A leucine, flanked by arginines on the same helix, lies at the heart of this site on the target, a CBS domain-containing protein from Gammaproteobacteria. All structures and outcomes here are computed, and none has been tested experimentally.

Target: MFRSIRISDYMTTNLITVTPDTDLLAAVDMLIKHGISGMPVVDNGALVGMVSEHDCLSGILKGTYQGEVGGRVSEVMSSGVDTVRQDTDVVSVAELFMQQGRRRLPVVDSAGKLVGQISRCDILRAVRAYEIPTSA

Starting minibinder, 63 residues: SMAKLKMKPRIVLGLGAEFFDDDPPVKAKAHELFALLQAGKASEKDVEQAMVVQEKFFEKLVQ

## Step 1: Gly16 and Glu18

What do Gly16 to Ile and Glu18 to Gln do in the binder's first helix?

Prediction: The modelled interaction gets weaker. Gly16 only grazes target Leu124, while Glu18 forms a salt bridge with target Arg120. Added bulk or lost charge could be responsible, but the variant has no reliable pose to inspect.

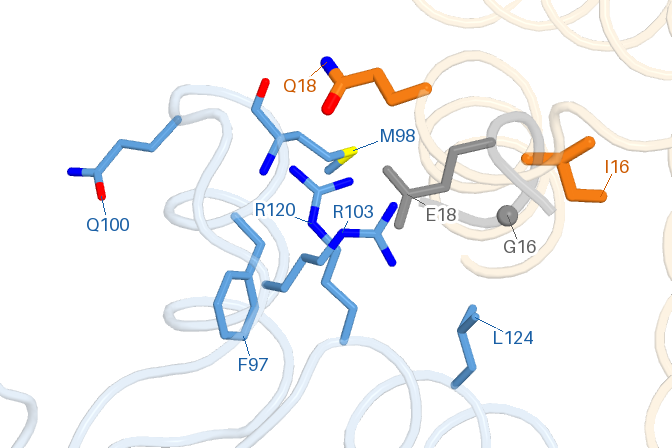
Gly16 to Ile and Glu18 to Gln, overlaid on the earlier pose, with old side chains gray, new ones orange and target residues, including Arg120 and Leu124, blue. In every panel, a dashed line is a polar contact in that particular model; some don't hold up in repeat predictions, and the text doesn't count them.

## Step 2: Gly14 and Leu61

How does the binder fare with Gly14 to Asp in helix 1 and Leu61 to Asp in helix 3?

Prediction: Binding is expected to diminish. Gly14 lies near target Met98, and Leu61 rests against target Cys121 and Leu124. The new pose is uncertain, but charges probably suit these nonpolar neighbours poorly.

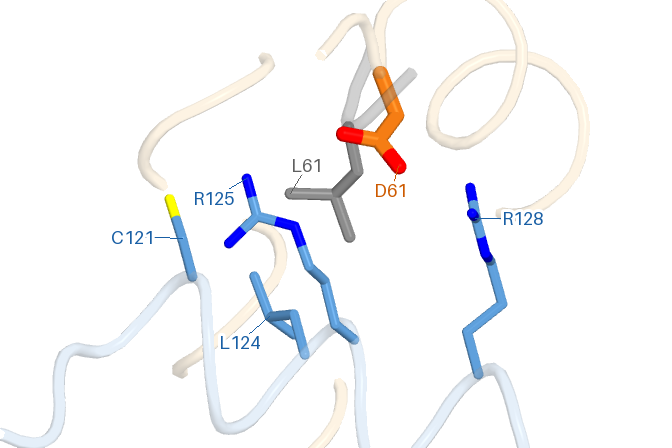
Leu61 to Asp, overlaid on the earlier pose beside target Cys121 and Leu124.

## Step 3: Val12 and Gln49

What follows from Val12 to Thr in helix 1 with Gln49 to Glu in helix 3?

Prediction: The pair weakens the modelled interaction, leaving no dependable pose. Val12 covers target Leu124, whereas Gln49 has no lasting target contact. Threonine's hydroxyl may be unwelcome against leucine, though neither replacement is tested alone.

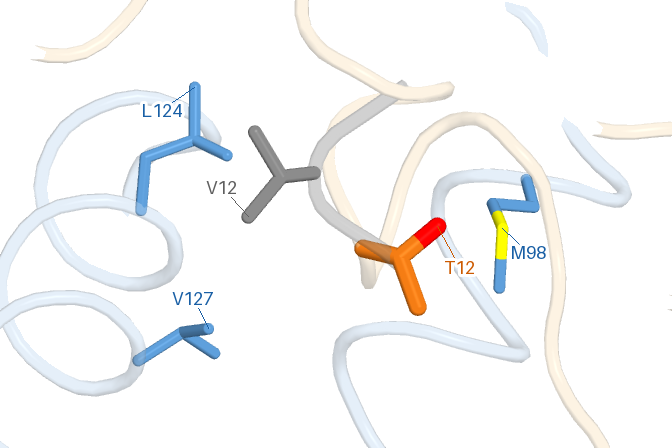
Val12 to Thr, overlaid on the earlier pose near target Leu124.

## Step 4: Gly14 and Leu15

Do Gly14 to Leu and Leu15 to Val, neighbours in helix 1, help?

Prediction: They diminish predicted binding. Leu15 nestles among target Ala94, Phe97, Met98, Ile123 and Leu124. Valine may underfill that hydrophobic patch, or Leu14 may crowd it; the pose is too uncertain to tell.

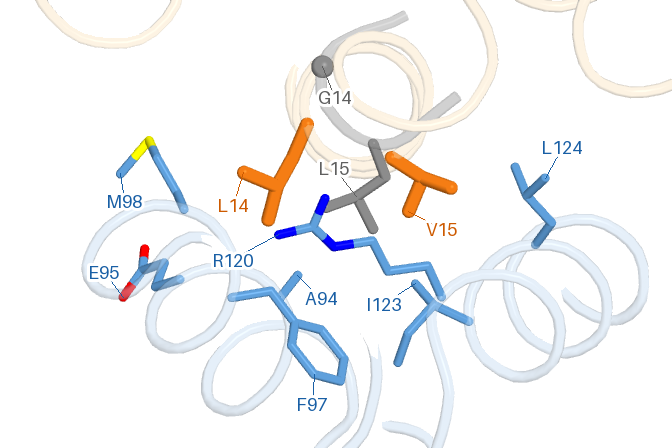
Gly14 to Leu and Leu15 to Val, with target Phe97, Met98 and Leu124.

## Step 5: Leu61

What does Leu61 to Tyr do alone?

Prediction: The modelled interaction gets stronger, and this becomes the working design. Leucine touches target Cys121 and Leu124, while tyrosine keeps only Cys121. The salt bridge from binder Glu18 to target Arg120 also disappears, so the contacts do not explain the gain.

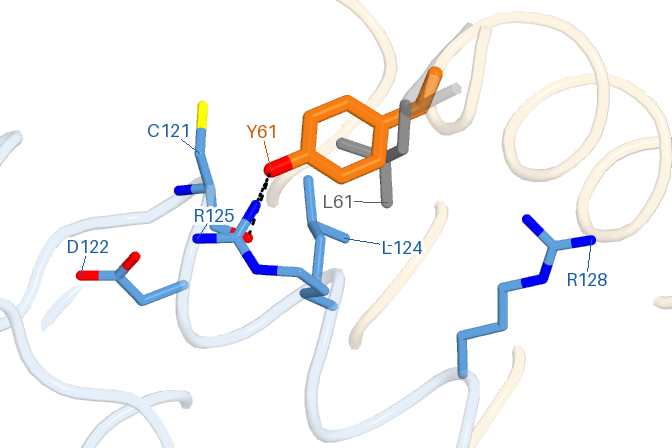
Leu61 to Tyr, with target Cys121, Leu124 and Arg125.

## Step 6: Arg10 and Tyr61

How about Arg10 to Asn in helix 1, together with Tyr61 to Glu?

Prediction: Computed binding falls sharply, and no trustworthy pose emerges. Neutral asparagine cannot reproduce Arg10's salt bridge with target Glu95, and glutamate replaces the ring lying against target Cys121. Either loss could matter.

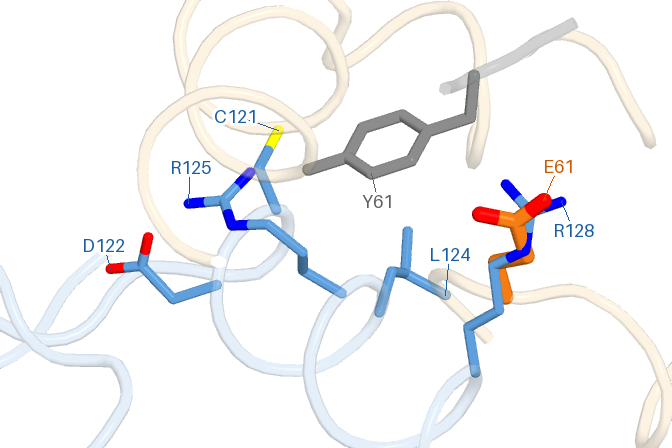
Tyr61 to Glu, overlaid on the earlier pose near target Cys121 and Asp122.

## Step 7: Lys8 and Ile11

What happens with Lys8 to Tyr and Ile11 to Asp in helix 1?

Prediction: The modelled interaction gets much weaker. Lys8 hydrogen-bonds to the backbone of target Arg128 and Tyr130, and Ile11 sits against target Val91 and Ala94. The variant cannot be placed reliably, but losing those bonds and burying a charge are both plausible costs.

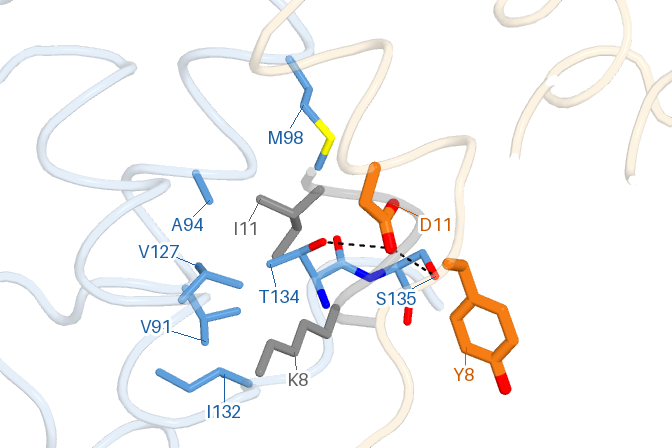
Lys8 to Tyr and Ile11 to Asp, with target Val91, Ala94 and Val127.

## Step 8: Phe58

Does Phe58 to Met in helix 3 make a difference?

Prediction: Modelled binding is about the same, and Phe58 stays. Both side chains lie against target Arg128, suggesting that a flexible nonpolar chain can stand in for the ring.

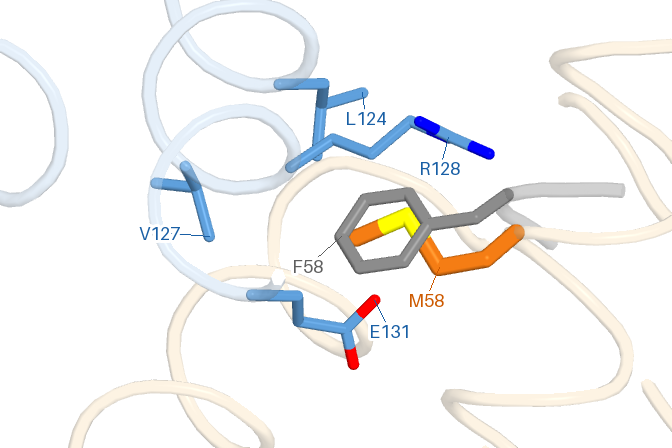
Phe58 to Met, with target Arg128.

## Step 9: Lys8

What is the effect of Lys8 to Val?

Prediction: This replacement is predicted to diminish binding. Valine touches target Val127, Tyr130 and Glu131, but cannot make lysine's side-chain hydrogen bonds to the target backbone. That loss seems to outweigh gains elsewhere, including binder Glu18's restored salt bridge with target Arg120.

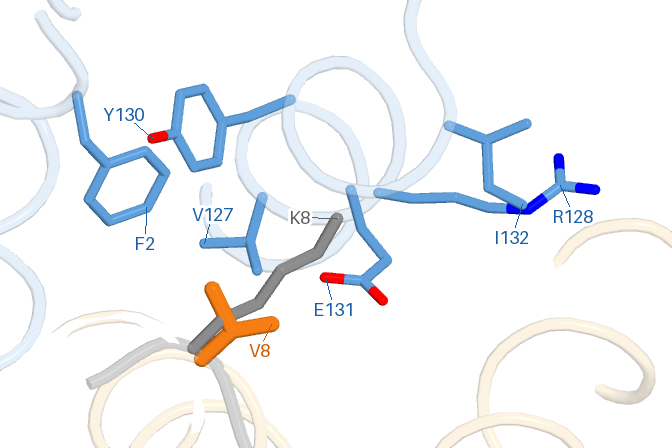
Lys8 to Val, with target Val127, Tyr130 and Glu131.

## Step 10: Phe19 and Tyr61

Where does Phe19 to Asp in helix 1 lead when paired with Tyr61 to Val?

Prediction: The modelled interaction holds roughly steady, and neither replacement is kept. Position 19 trades contact with target Cys121 and Leu124 for a salt bridge with target Arg120, which also gains a backbone hydrogen bond from binder Leu15. Val61 merely brushes the target. The polar gains may offset the lost packing.

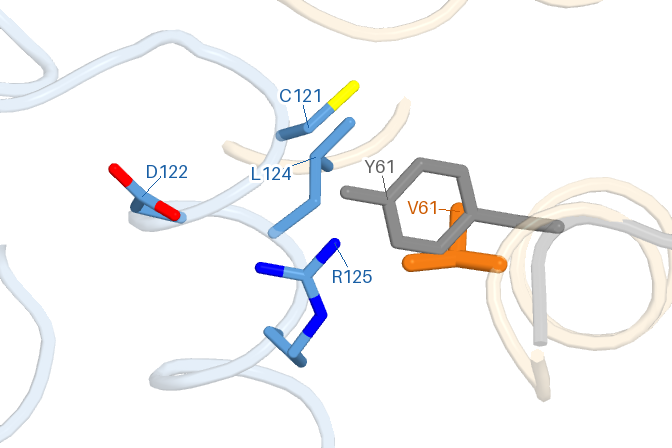
Tyr61 to Val, with target Cys121 and Arg125.

## Step 11: Lys4 and Val62

What comes of Lys4 to Glu and Val62 to Asp, near opposite ends of the binder chain?

Prediction: Together they are predicted to boost binding, and both join the working design. The old residues scarcely reach the target. Glu4 now hydrogen-bonds to target Tyr130 and the backbone of target Phe2, while Asp62 forms a salt bridge with target Arg128. Each carboxylate finds a partner, so either or both may contribute.

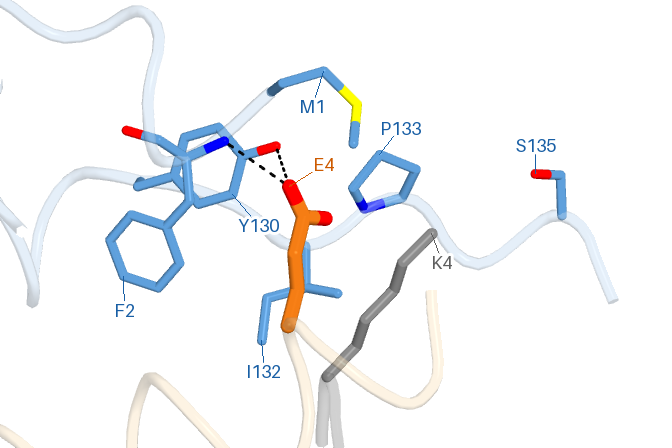
Lys4 to Glu, with target Phe2, Tyr130 and Ile132.

## Step 12: Lys8

How does the working design respond to Lys8 to Phe?

Prediction: Its modelled interaction becomes far weaker. The ring touches target Phe2, Tyr130 and Glu131, but lysine's hydrogen bonds to the target backbone, here at Val127 and Tyr130, vanish. Binder Glu4 loses its hydrogen bonds too, suggesting that the two positions work together.

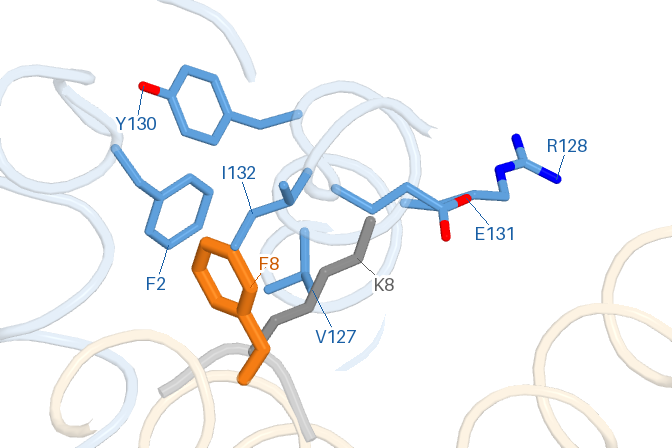
Lys8 to Phe, with target Phe2, Val127 and Tyr130.

## Step 13: Lys8 and Ile11

What if Lys8 to Leu accompanies Ile11 to Tyr?

Prediction: Expected binding drops steeply, with no well-defined pose. Leucine lacks the amino group that bonds to the target backbone. Tyrosine may also be too large for Ile11's place among target Val91, Ala94 and Val127.

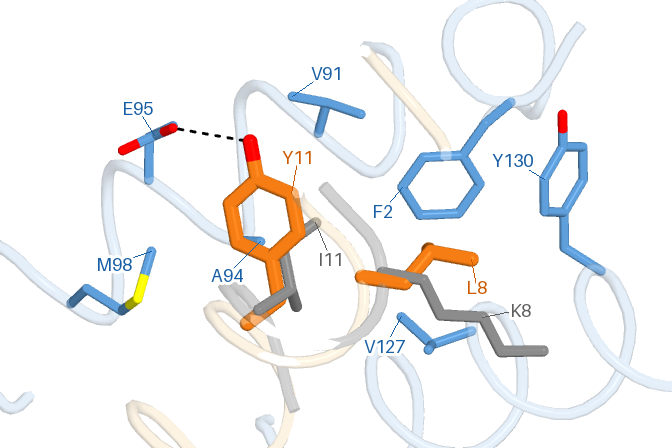
Lys8 to Leu and Ile11 to Tyr, with target Phe2, Val91 and Val127.

## Step 14: Phe57

What does Phe57 to Val in helix 3 bring?

Prediction: It strengthens the modelled interaction and is carried forward. Phe57 leans on target Leu124, whereas valine makes no consistent target contact. Meanwhile, binder Phe19 gains contact with target Leu124, and binder Tyr61 with target Cys121. Removing one ring may let the others settle.

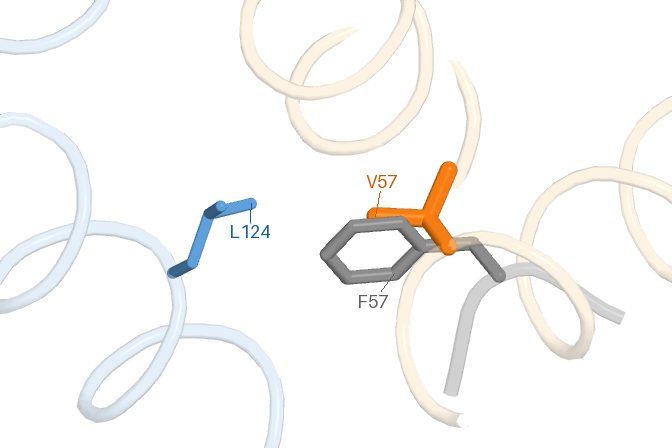
Phe57 to Val, with target Leu124.

## Step 15: Glu18 and Phe58

How do Glu18 to Gln and Phe58 to Lys play out?

Prediction: They are predicted to diminish binding greatly. Gln18 loses the salt bridge and only skims target Arg120. Lys58 still lies against target Arg128, but brings like charges together. Either change could hurt, despite added contacts from binder Leu15 and Tyr61.

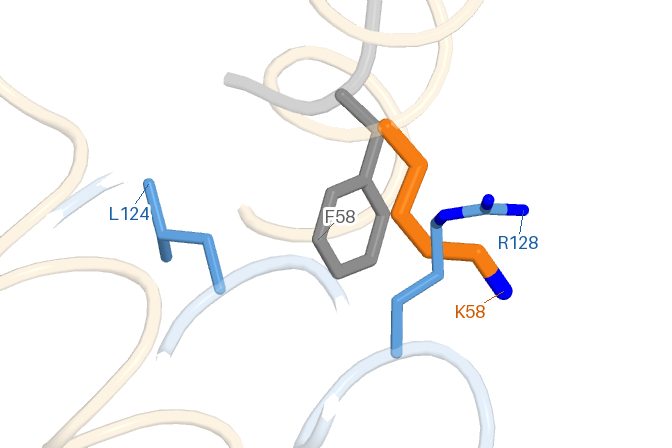
Phe58 to Lys, with target Leu124 and Arg128.

## Step 16: Val12 and Tyr61

What results from Val12 to Gly with Tyr61 to Asp?

Prediction: The modelled interaction is much weaker, and the pose is unresolved. Glycine removes the side chain covering target Leu124 and may loosen the binder helix. Aspartate removes the ring from target Cys121. Every variant with an acid at position 61 fares poorly, though always alongside another replacement.

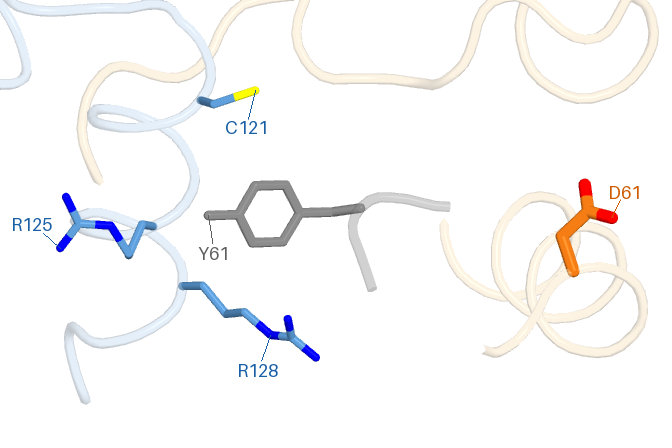
Tyr61 to Asp, overlaid on the earlier pose near target Cys121 and Arg125.

## Step 17: Gly14 and Phe58

What do Gly14 to Trp and Phe58 to Gln change?

Prediction: Computed binding suffers a large loss. Tryptophan may not fit where Gly14 approaches target Met98 and Arg120, and glutamine offers target Arg128 less nonpolar surface than Phe58 does. Without a credible pose, both explanations remain tentative.

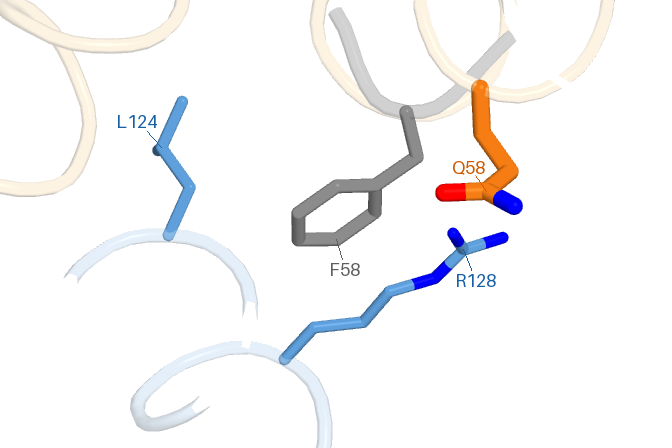
Phe58 to Gln, overlaid on the earlier pose near target Leu124 and Arg128.

## What this target wants

The best design carries Lys4 to Glu, Phe57 to Val, Leu61 to Tyr and Val62 to Asp. Its modelled interaction is far stronger than the starting binder's.

Final sequence: SMAELKMKPRIVLGLGAEFFDDDPPVKAKAHELFALLQAGKASEKDVEQAMVVQEKVFEKYDQ

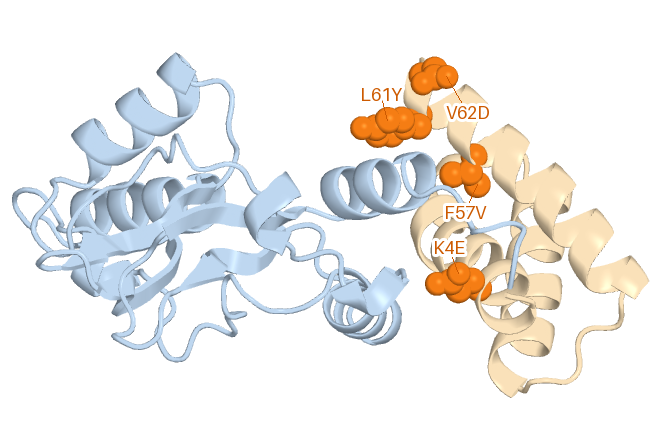
The final complex, with the target pale blue, the binder pale orange and side chains that differ from the start as orange spheres.

The predictions favor a hydrophobic face on binder helix 1: Ile11 against target Val91 and Ala94, Leu15 among target Phe97, Met98 and Ile123, and Val12 and Phe19 on target Leu124. On helix 3, they favor tyrosine over leucine at 61, valine over phenylalanine at 57, and phenylalanine or methionine at 58.

Around this core, they favor matched polar partners. Binder Lys8, bonded to the target backbone, has the clearest support. Glu4 and Asp62 help as a pair, while binder Arg10 and Glu18 complement target Glu95 and Arg120, though Glu18's bridge is not always needed for a gain.

The predictions argue against nonpolar or aromatic replacements for Lys8. Less certainly, because the evidence comes from paired replacements, they discourage bulk at binder positions 14 and 16, acids at 11 and 61, shorter side chains at 12 and 15, and lysine or glutamine at 58.